The target was a DUF4065 domain-containing protein from Bacillota: MSKQYTAMDIANYFIHYNNYRRMENGDDLISNNKMQRLLYYAQGAMLALKNKKLFDDDICAFHYGPAVESVYNEFSKYDAGINKRINNDDLVIDDKTASLLEKVYETFGQFSAGKLTEMSQKEKPFIQTAKCQVIDCKKIKKYFKKHYIEREKE

The starting design was a 65-residue minibinder: SEKERILKDLREKRQLIRVFINMFKHMLKNYAGNDIEFRALARRSIAKLRKELKAVEEAMEEVRQ

Backbone model:
Amino acid sequence: MSKQYTAMDIANYFIHYNNYRRMENGDDLISNNKMQRLLYYAQGAMLALKNKKLFDDDICAFHYGPAVESVYNEFSKYDAGINKRINNDDLVIDDKTASLLEKVYETFGQFSAGKLTEMSQKEKPFIQTAKCQVIDCKKIKKYFKKHYIEREKE
Amino acid sequence: SEKERILKDLREKRQLIRVFINMFKHMLKNYAGNDIEFRALARRSIAKLRKELKAVEEAMEEVRQ
């Protein structure tokens, strides 16, 4: 049986990796809004690549972009960026999942939260979801497979 | 077998890299507009991912031998 994570498990891994990247590459802290975009794109990548959810928490179509409400509320206490200390008990991600998350971070983390919000808000899964409602994972999977999975040409 | 496991892992890495290349291509086509910094970053990111892809493909060929 494959391991099922919470969105907070995934967020804690992103913070852990960001702490490493800050020391090695001078990366900025992850803002709460950027964290939500990272969770959205991580879920989409997993759905497209493995046909399963990365986490069971719902992603909702909020005015500020796709977000996991519980994680957003938890990190609302961090004003200048998420500088949470990550304990060993918080690090529950297996190696293959960690590789996916690191790639998601490296790909999307280099863009501003505002740019990522703009991009995600223009995507069909967000556009087709009523405000504050759950974005259907089937819509996310369909969009990511259509646009991001390599297709045979000709 | 160990060879089969290694090839499976490399194929998964290859597919992951391909997905992210396609994400940057999609961003350039649909979201870049006149944002010079965004376009430059996306192009550099694609170039890095293509290097990684080539390395994975070479590793796969080496393992198959």

The site was largely helical. Its nonpolar surface included target Leu49, Leu100, Phe108, Phe111, Met119 and Tyr148, interspersed with charged residues such as Lys50, Lys96 and Lys103. The binder's first helix supplied most of the contacts, and its second helix met the target around Lys103, Gln110 and Phe111. All structures and binding outcomes described here came from computational prediction, and none was measured.

The first mutant had tyrosine in place of Phe20, a first-helix residue that lay against target Leu100, Lys103, Val104 and Thr107. Against the starting design, it lost on predicted binding. The tyrosine still reached Lys103 and Thr107 but no longer met Leu100 or Val104. Its hydroxyl group may have been difficult to accommodate beside those nonpolar side chains, and Phe20 was retained.

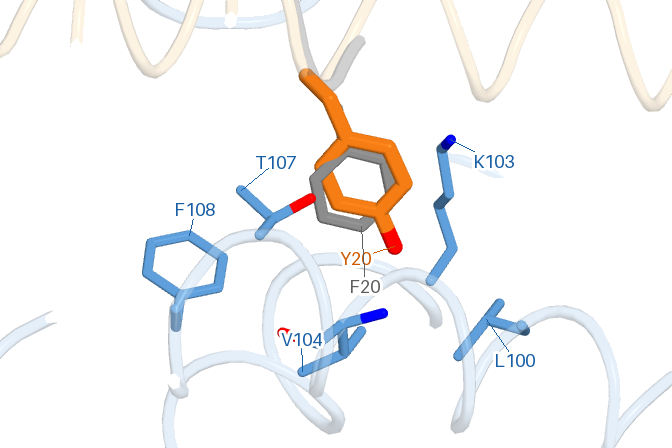
Tyrosine (new side chain, orange) in place of Phe20 (old side chain, gray), with target Leu100, Lys103, Val104, Thr107 and Phe108 in blue. Throughout, dashed lines are the polar contacts of just the one model drawn; some don't hold up in repeat predictions, and the text doesn't count them.

The next mutant had glycine in place of Asp35, a loop residue that only grazed target Lys115. Under this substitution, computed binding was essentially unaffected. Glycine made no lasting contact with the target, which suggested that the aspartate had contributed little. The substitution was not kept.

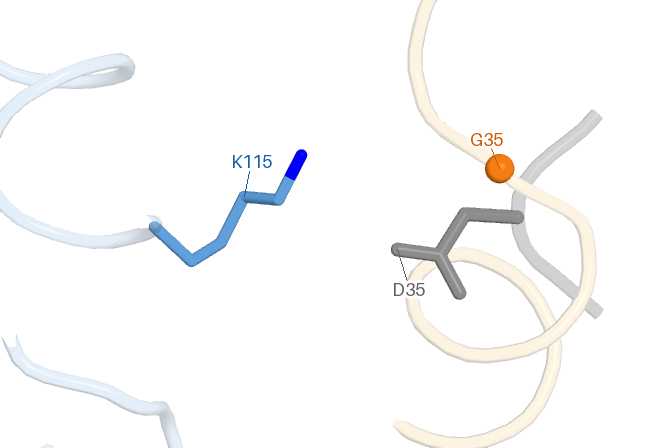
Glycine in place of Asp35, with target Lys115.

Glutamate was then tried in place of Lys29, a first-helix residue with no consistent target partner. The modelled interface after this substitution was far more stable. Glu29 formed a salt bridge with target Arg151, and binder Asn22 also came into contact with that arginine. Reversing the charge probably turned an unused position near a positive side chain into a source of attraction. This mutant became the best design so far.

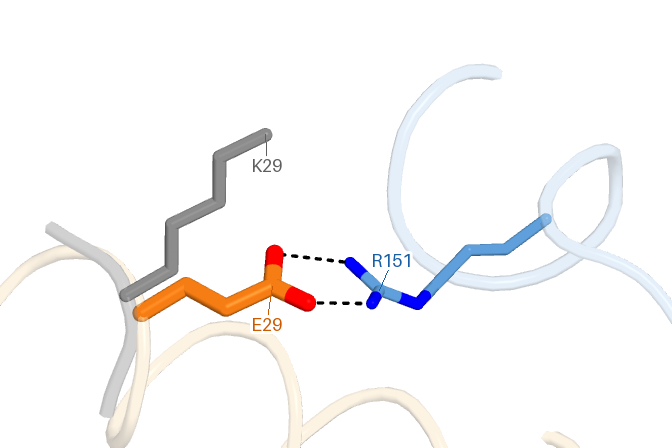
Glutamate in place of Lys29, with target Arg151.

The Glu29 design next received arginine in place of Tyr31. This first-helix tyrosine rested on target Met119 and Lys122, made hydrogen bonds to Glu123 and Tyr143, and had a backbone hydrogen bond to Lys115. Introduced into this binder, arginine was a large setback for predicted binding. It held no persistent target contact, and binder Met27 parted from target Phe111. A flexible, charged chain apparently could not reproduce the fit of the aromatic ring.

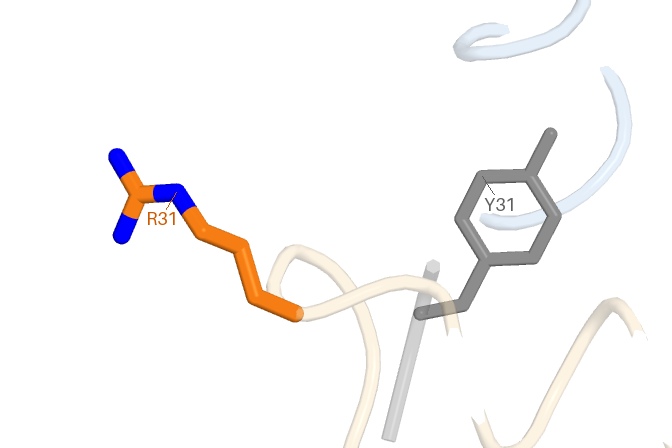
Arginine in place of Tyr31, with the earlier binder overlaid on the new pose and no target residue near enough to draw.

Another mutant had phenylalanine in place of His26, which extended from the first helix to touch target His147 and Tyr148 and form a hydrogen bond with Tyr143. Against the best design so far, it was predicted to lose on binding. The new ring preserved the contacts with His147 and Tyr148 but had no polar atom to offer Tyr143. The missing hydrogen bond was the likely cost, and His26 stayed.

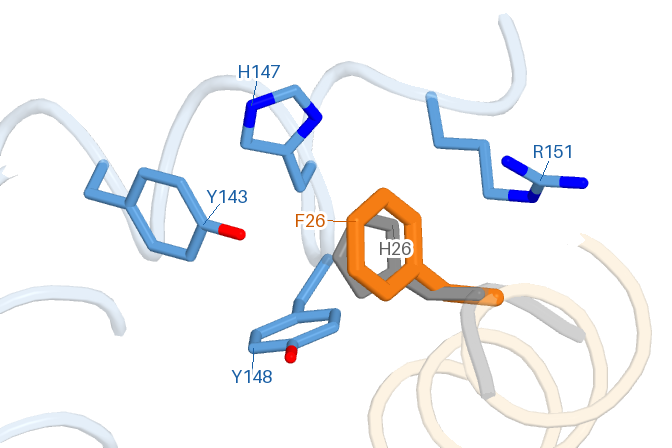
Phenylalanine in place of His26, with target Tyr143, His147, Tyr148 and Arg151.

Aspartate was tested in place of Met27, a first-helix residue nestled among target Phe108, Phe111 and Met119. With this substitution, computed binding was much worse. Aspartate kept the contact with Met119, lost the aromatic partners and sat close to the similarly charged target Glu123. Binder Tyr31 also lost its hold on target Lys115 and Met119. Reduced nonpolar packing and charge repulsion probably both contributed.

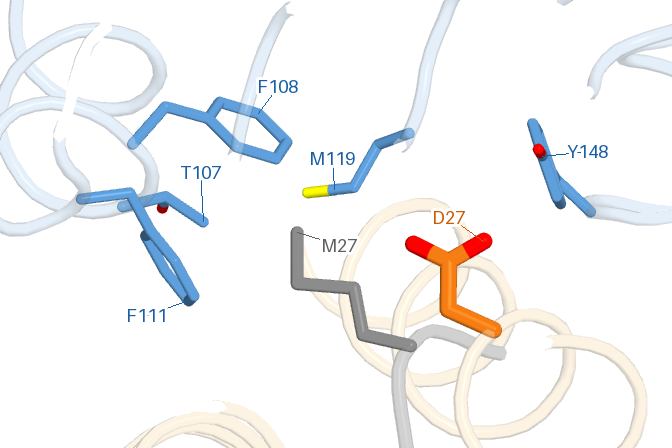
Aspartate in place of Met27, with target Thr107, Phe108, Phe111, Met119 and Tyr148.

On the second helix, arginine was put in place of Glu52, which formed a salt bridge with target Lys103. The resulting interface was predicted to be less stable. Arg52 placed a positive charge beside the lysine, and binder Leu49 lost its contact with the same residue. Exchanging attraction for repulsion was the simplest explanation, and Glu52 was retained.

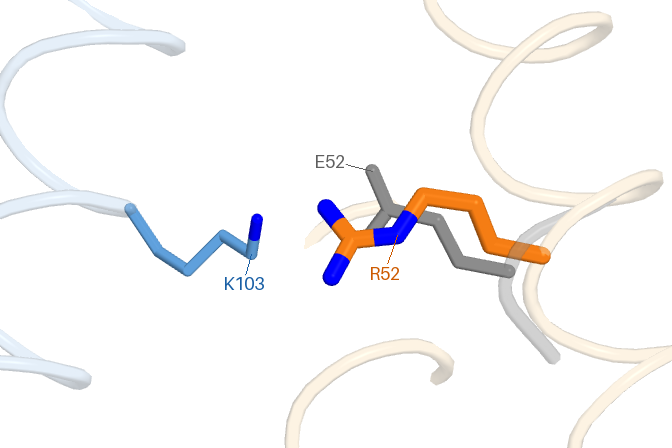
Arginine in place of Glu52, with target Lys103.

The next mutant had glycine in place of Phe38, whose ring projected from the second helix onto target Phe111, Lys115 and Met119. In this binder, the substitution was a setback for modelled binding. Glycine only brushed Phe111, and several first-helix contacts rearranged. Removal of the ring's packing surface probably explained the loss, although glycine may also have loosened the helix.

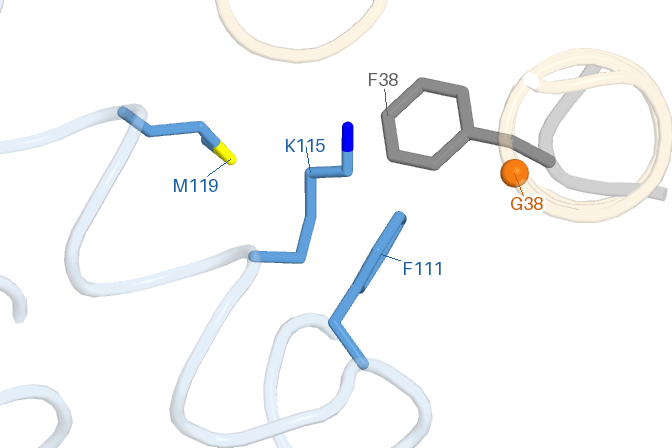
Glycine in place of Phe38, with target Phe111, Lys115 and Met119.

Glutamine was then introduced in place of Leu41, a second-helix residue that leaned on target Gln110 and Phe111. Against the best design so far, this mutant won on predicted binding. Gln41 stayed against Phe111 but no longer packed against Gln110, so the contacts did not explain the gain. The mutant, carrying Glu29 and Gln41, became the best design so far.

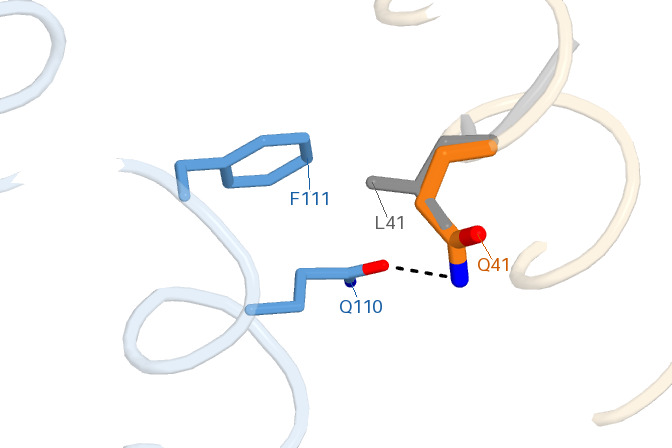
Glutamine in place of Leu41, with target Gln110 and Phe111.

Arginine in place of Tyr31 was tried again in this background, where the tyrosine still engaged target Lys115, Met119, Lys122, Glu123 and Tyr143. Under the substitution, expected binding was far worse. This time arginine lay along Lys122 and formed hydrogen bonds with its backbone and with Tyr143. It did not touch Met119, however, and binder Met27 separated from target Phe108 and Phe111. The polar contacts seemed unable to compensate for the disturbed packing.

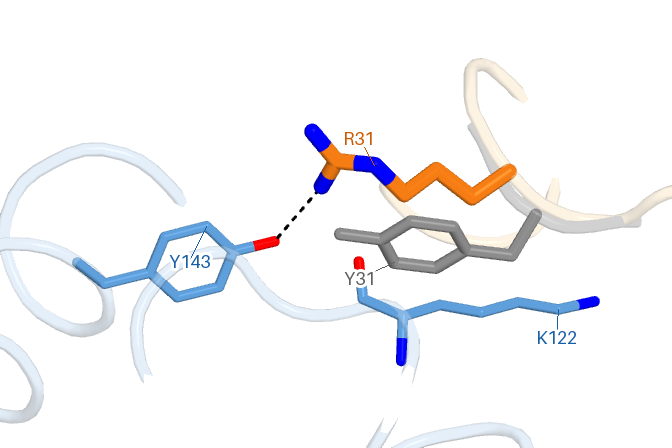
Arginine in place of Tyr31, with target Lys122 and Tyr143 and the earlier binder overlaid on the new pose.

A double mutant combined phenylalanine in place of His26 with arginine in place of Tyr31. Both original residues formed hydrogen bonds with target Tyr143, while the histidine lay against His147 and Tyr148 and the tyrosine against Met119 and Lys122. The computed interface after these substitutions was less stable. Phe26 kept the histidine's packing, and Arg31 touched target Lys122, bonded to the backbone of Met119 and Lys122, and formed a salt bridge with Glu123. Neither bonded to Tyr143. The salt bridge may have made the loss milder than with arginine alone, but the pair was not carried forward.

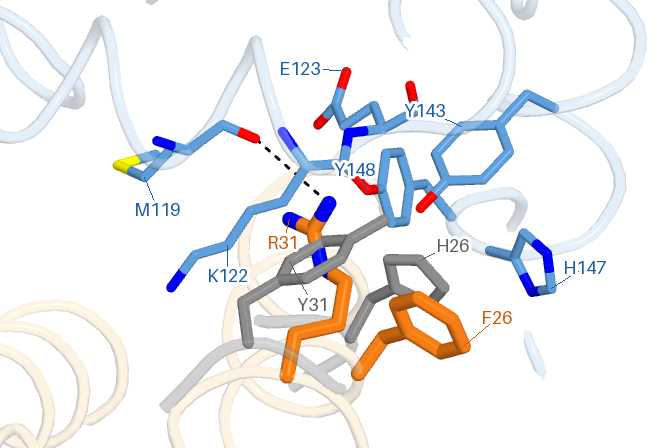
Phenylalanine in place of His26 and arginine in place of Tyr31, with target Met119, Lys122, Glu123, Tyr143, His147 and Tyr148 and the earlier binder overlaid on the new pose.

Tyrosine was next put in place of Glu12, which formed salt bridges from the first helix to target Lys50 and Lys96. Introduced into this binder, it was a neutral change for predicted binding. The tyrosine lay against both lysines and made a hydrogen bond to the backbone of Lys96, while binder Leu16 reached target Ser99. These contacts plausibly offset the lost charge pairing. Glu12 was retained.

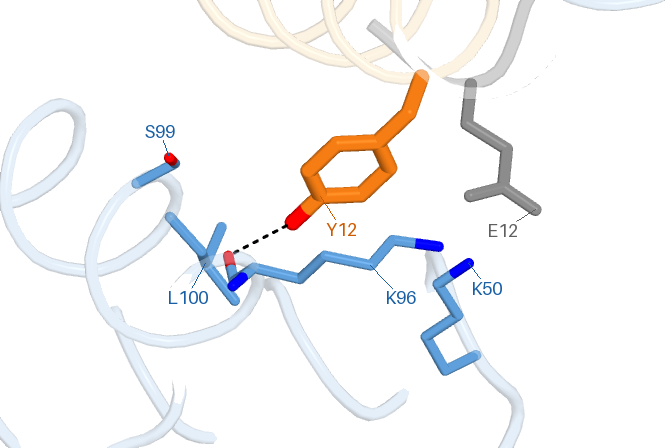
Tyrosine in place of Glu12, with target Lys50, Lys96, Ser99 and Leu100.

Another double mutant had leucine in place of Phe20 and methionine in place of Phe24. Phe20 touched target Leu100, Lys103, Val104 and Thr107, and Phe24, a helical turn away, touched Thr107 and Phe111. Against the best design so far, the pair roughly tied on computed binding. Leu20 gave up target Leu100 and Val104, whereas Met24 kept its predecessor's partners and added Phe108. Binder Asp35 gained a salt bridge with target Lys115, and binder Tyr31 lost its links to target Lys115, Lys122 and Glu123. Gains and losses may have balanced, though the effects of the substitutions could not be separated. Neither was kept.

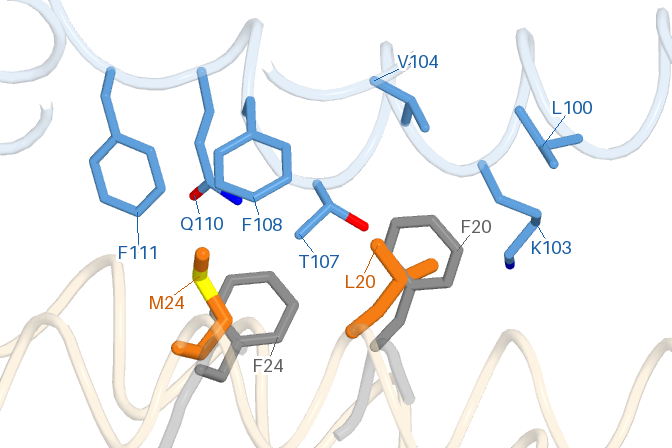
Leucine in place of Phe20 and methionine in place of Phe24, with target Leu100, Lys103, Val104, Thr107, Phe108 and Phe111.

Isoleucine was then tested in place of Tyr31, whose contacts included packing with target Met119 and Lys122 and hydrogen bonds to Glu123 and Tyr143. With isoleucine, modelled binding was much worse. Only the contact with Met119 remained. The shorter, branched side chain probably could not span the space that tyrosine had occupied.

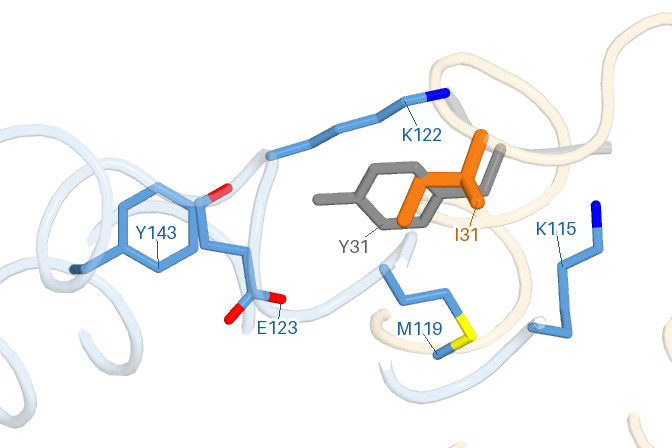
Isoleucine in place of Tyr31, with target Lys115, Met119, Lys122, Glu123 and Tyr143.

The following mutant had methionine in place of Tyr31, starting from the same contacts around target Met119 and Lys122. The interface after this substitution was predicted to be far less stable. Methionine settled against target Lys115, Glu118 and Met119 but did not engage Lys122, Glu123 or Tyr143. Taken with the arginine and isoleucine mutants, this suggested that neither length nor nonpolar character could replace a flat ring with a polar tip.

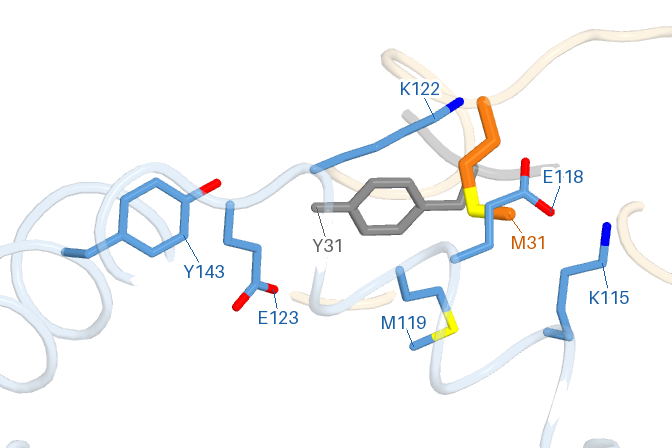
Methionine in place of Tyr31, with target Lys115, Glu118, Met119, Lys122, Glu123 and Tyr143.

Lysine was tried in place of Phe24, which sat against target Thr107 and Phe111. In this binder, it was a major setback for predicted binding. Lysine kept Thr107 but lost Phe111, and the hydrogen bond between binder His26 and target Tyr143 disappeared. Since methionine had been tolerated here alongside Leu20, the likely difficulty was placing a charge against a nonpolar surface.

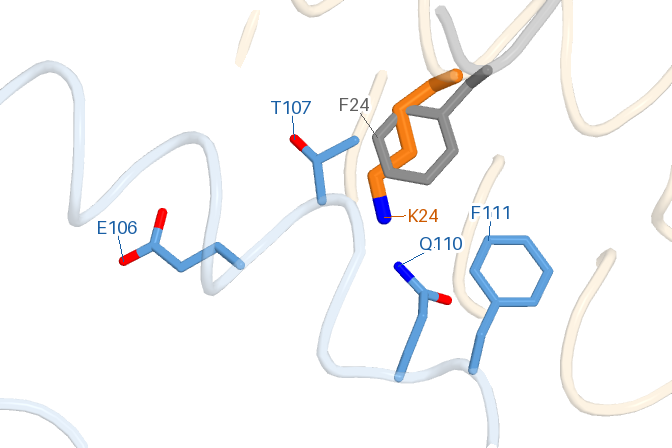
Lysine in place of Phe24, with target Glu106, Thr107, Gln110 and Phe111.

A further mutant had phenylalanine in place of Val19 and valine in place of Met23, both on the first helix. Val19 touched target Leu49, and Met23 touched target Phe108, Phe144 and Tyr148. Against the best design so far, the pair won on computed binding. Phe19 kept target Leu49 and also reached Ala45, Tyr148 and Ile149. Val23 kept target Phe108 and Tyr148 and exchanged Phe144 for Thr107. A larger residue beside a smaller one may have covered this nonpolar surface more fully, but neither substitution was tested alone. Both were kept.

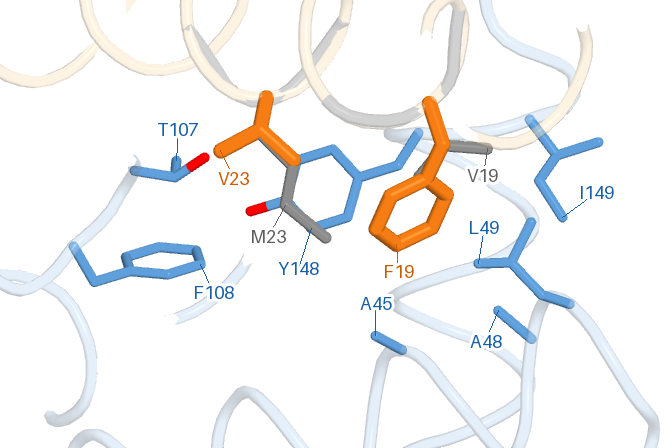
Phenylalanine in place of Val19 and valine in place of Met23, with target Ala45, Leu49, Thr107, Phe108, Tyr148 and Ile149.

The best design overall carried Phe19, Val23, Glu29 and Gln41: SEKERILKDLREKRQLIRFFINVFKHMLENYAGNDIEFRAQARRSIAKLRKELKAVEEAMEEVRQ

It was predicted to bind far better than the starting design, and its interface was modelled with confidence. In this model, binder Gln41 made a hydrogen bond to the backbone of target Gln110. Binder Tyr31 kept its packing and its backbone bond but lacked the hydrogen bonds to target Glu123 and Tyr143, which suggested that the fit of its ring mattered more than those bonds.

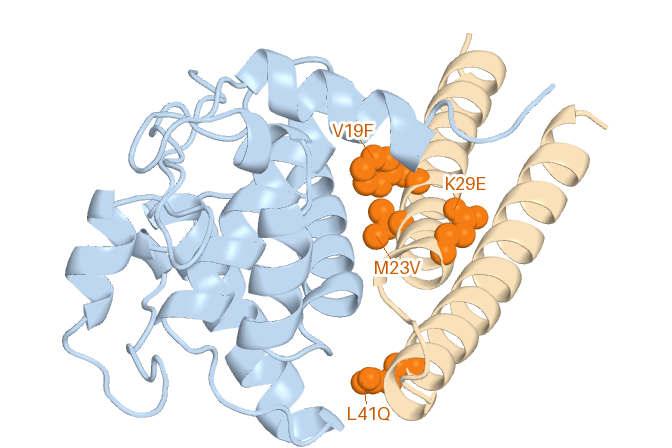
The final complex, with the target in pale blue, the binder in pale orange and side chains that differ from the starting design as orange spheres.

Overall, the predictions favored a nonpolar binder face built from positions 19, 20, 23, 24, 27 and 38, covering target Leu49, Leu100, Phe108, Phe111, Met119 and Tyr148. Phenylalanine at 19 with valine at 23 was the preferred pairing, and positions 20 and 24 accepted either phenylalanines or leucine with methionine. Methionine was favored at 27, a large ring at 38, and tyrosine over every alternative tried at 31. Around this face, the models favored acidic residues at binder positions 29 and 52, opposite target Arg151 and Lys103, along with a hydrogen-bonding histidine at 26 and glutamine at 41. Binder positions 12 and 35 tolerated the substitutions tested. The predictions argued against lysine at 24, aspartate at 27, an added hydroxyl at 20, loss of the ring at 31 or 38, and positive charges facing target Lys103 or Arg151.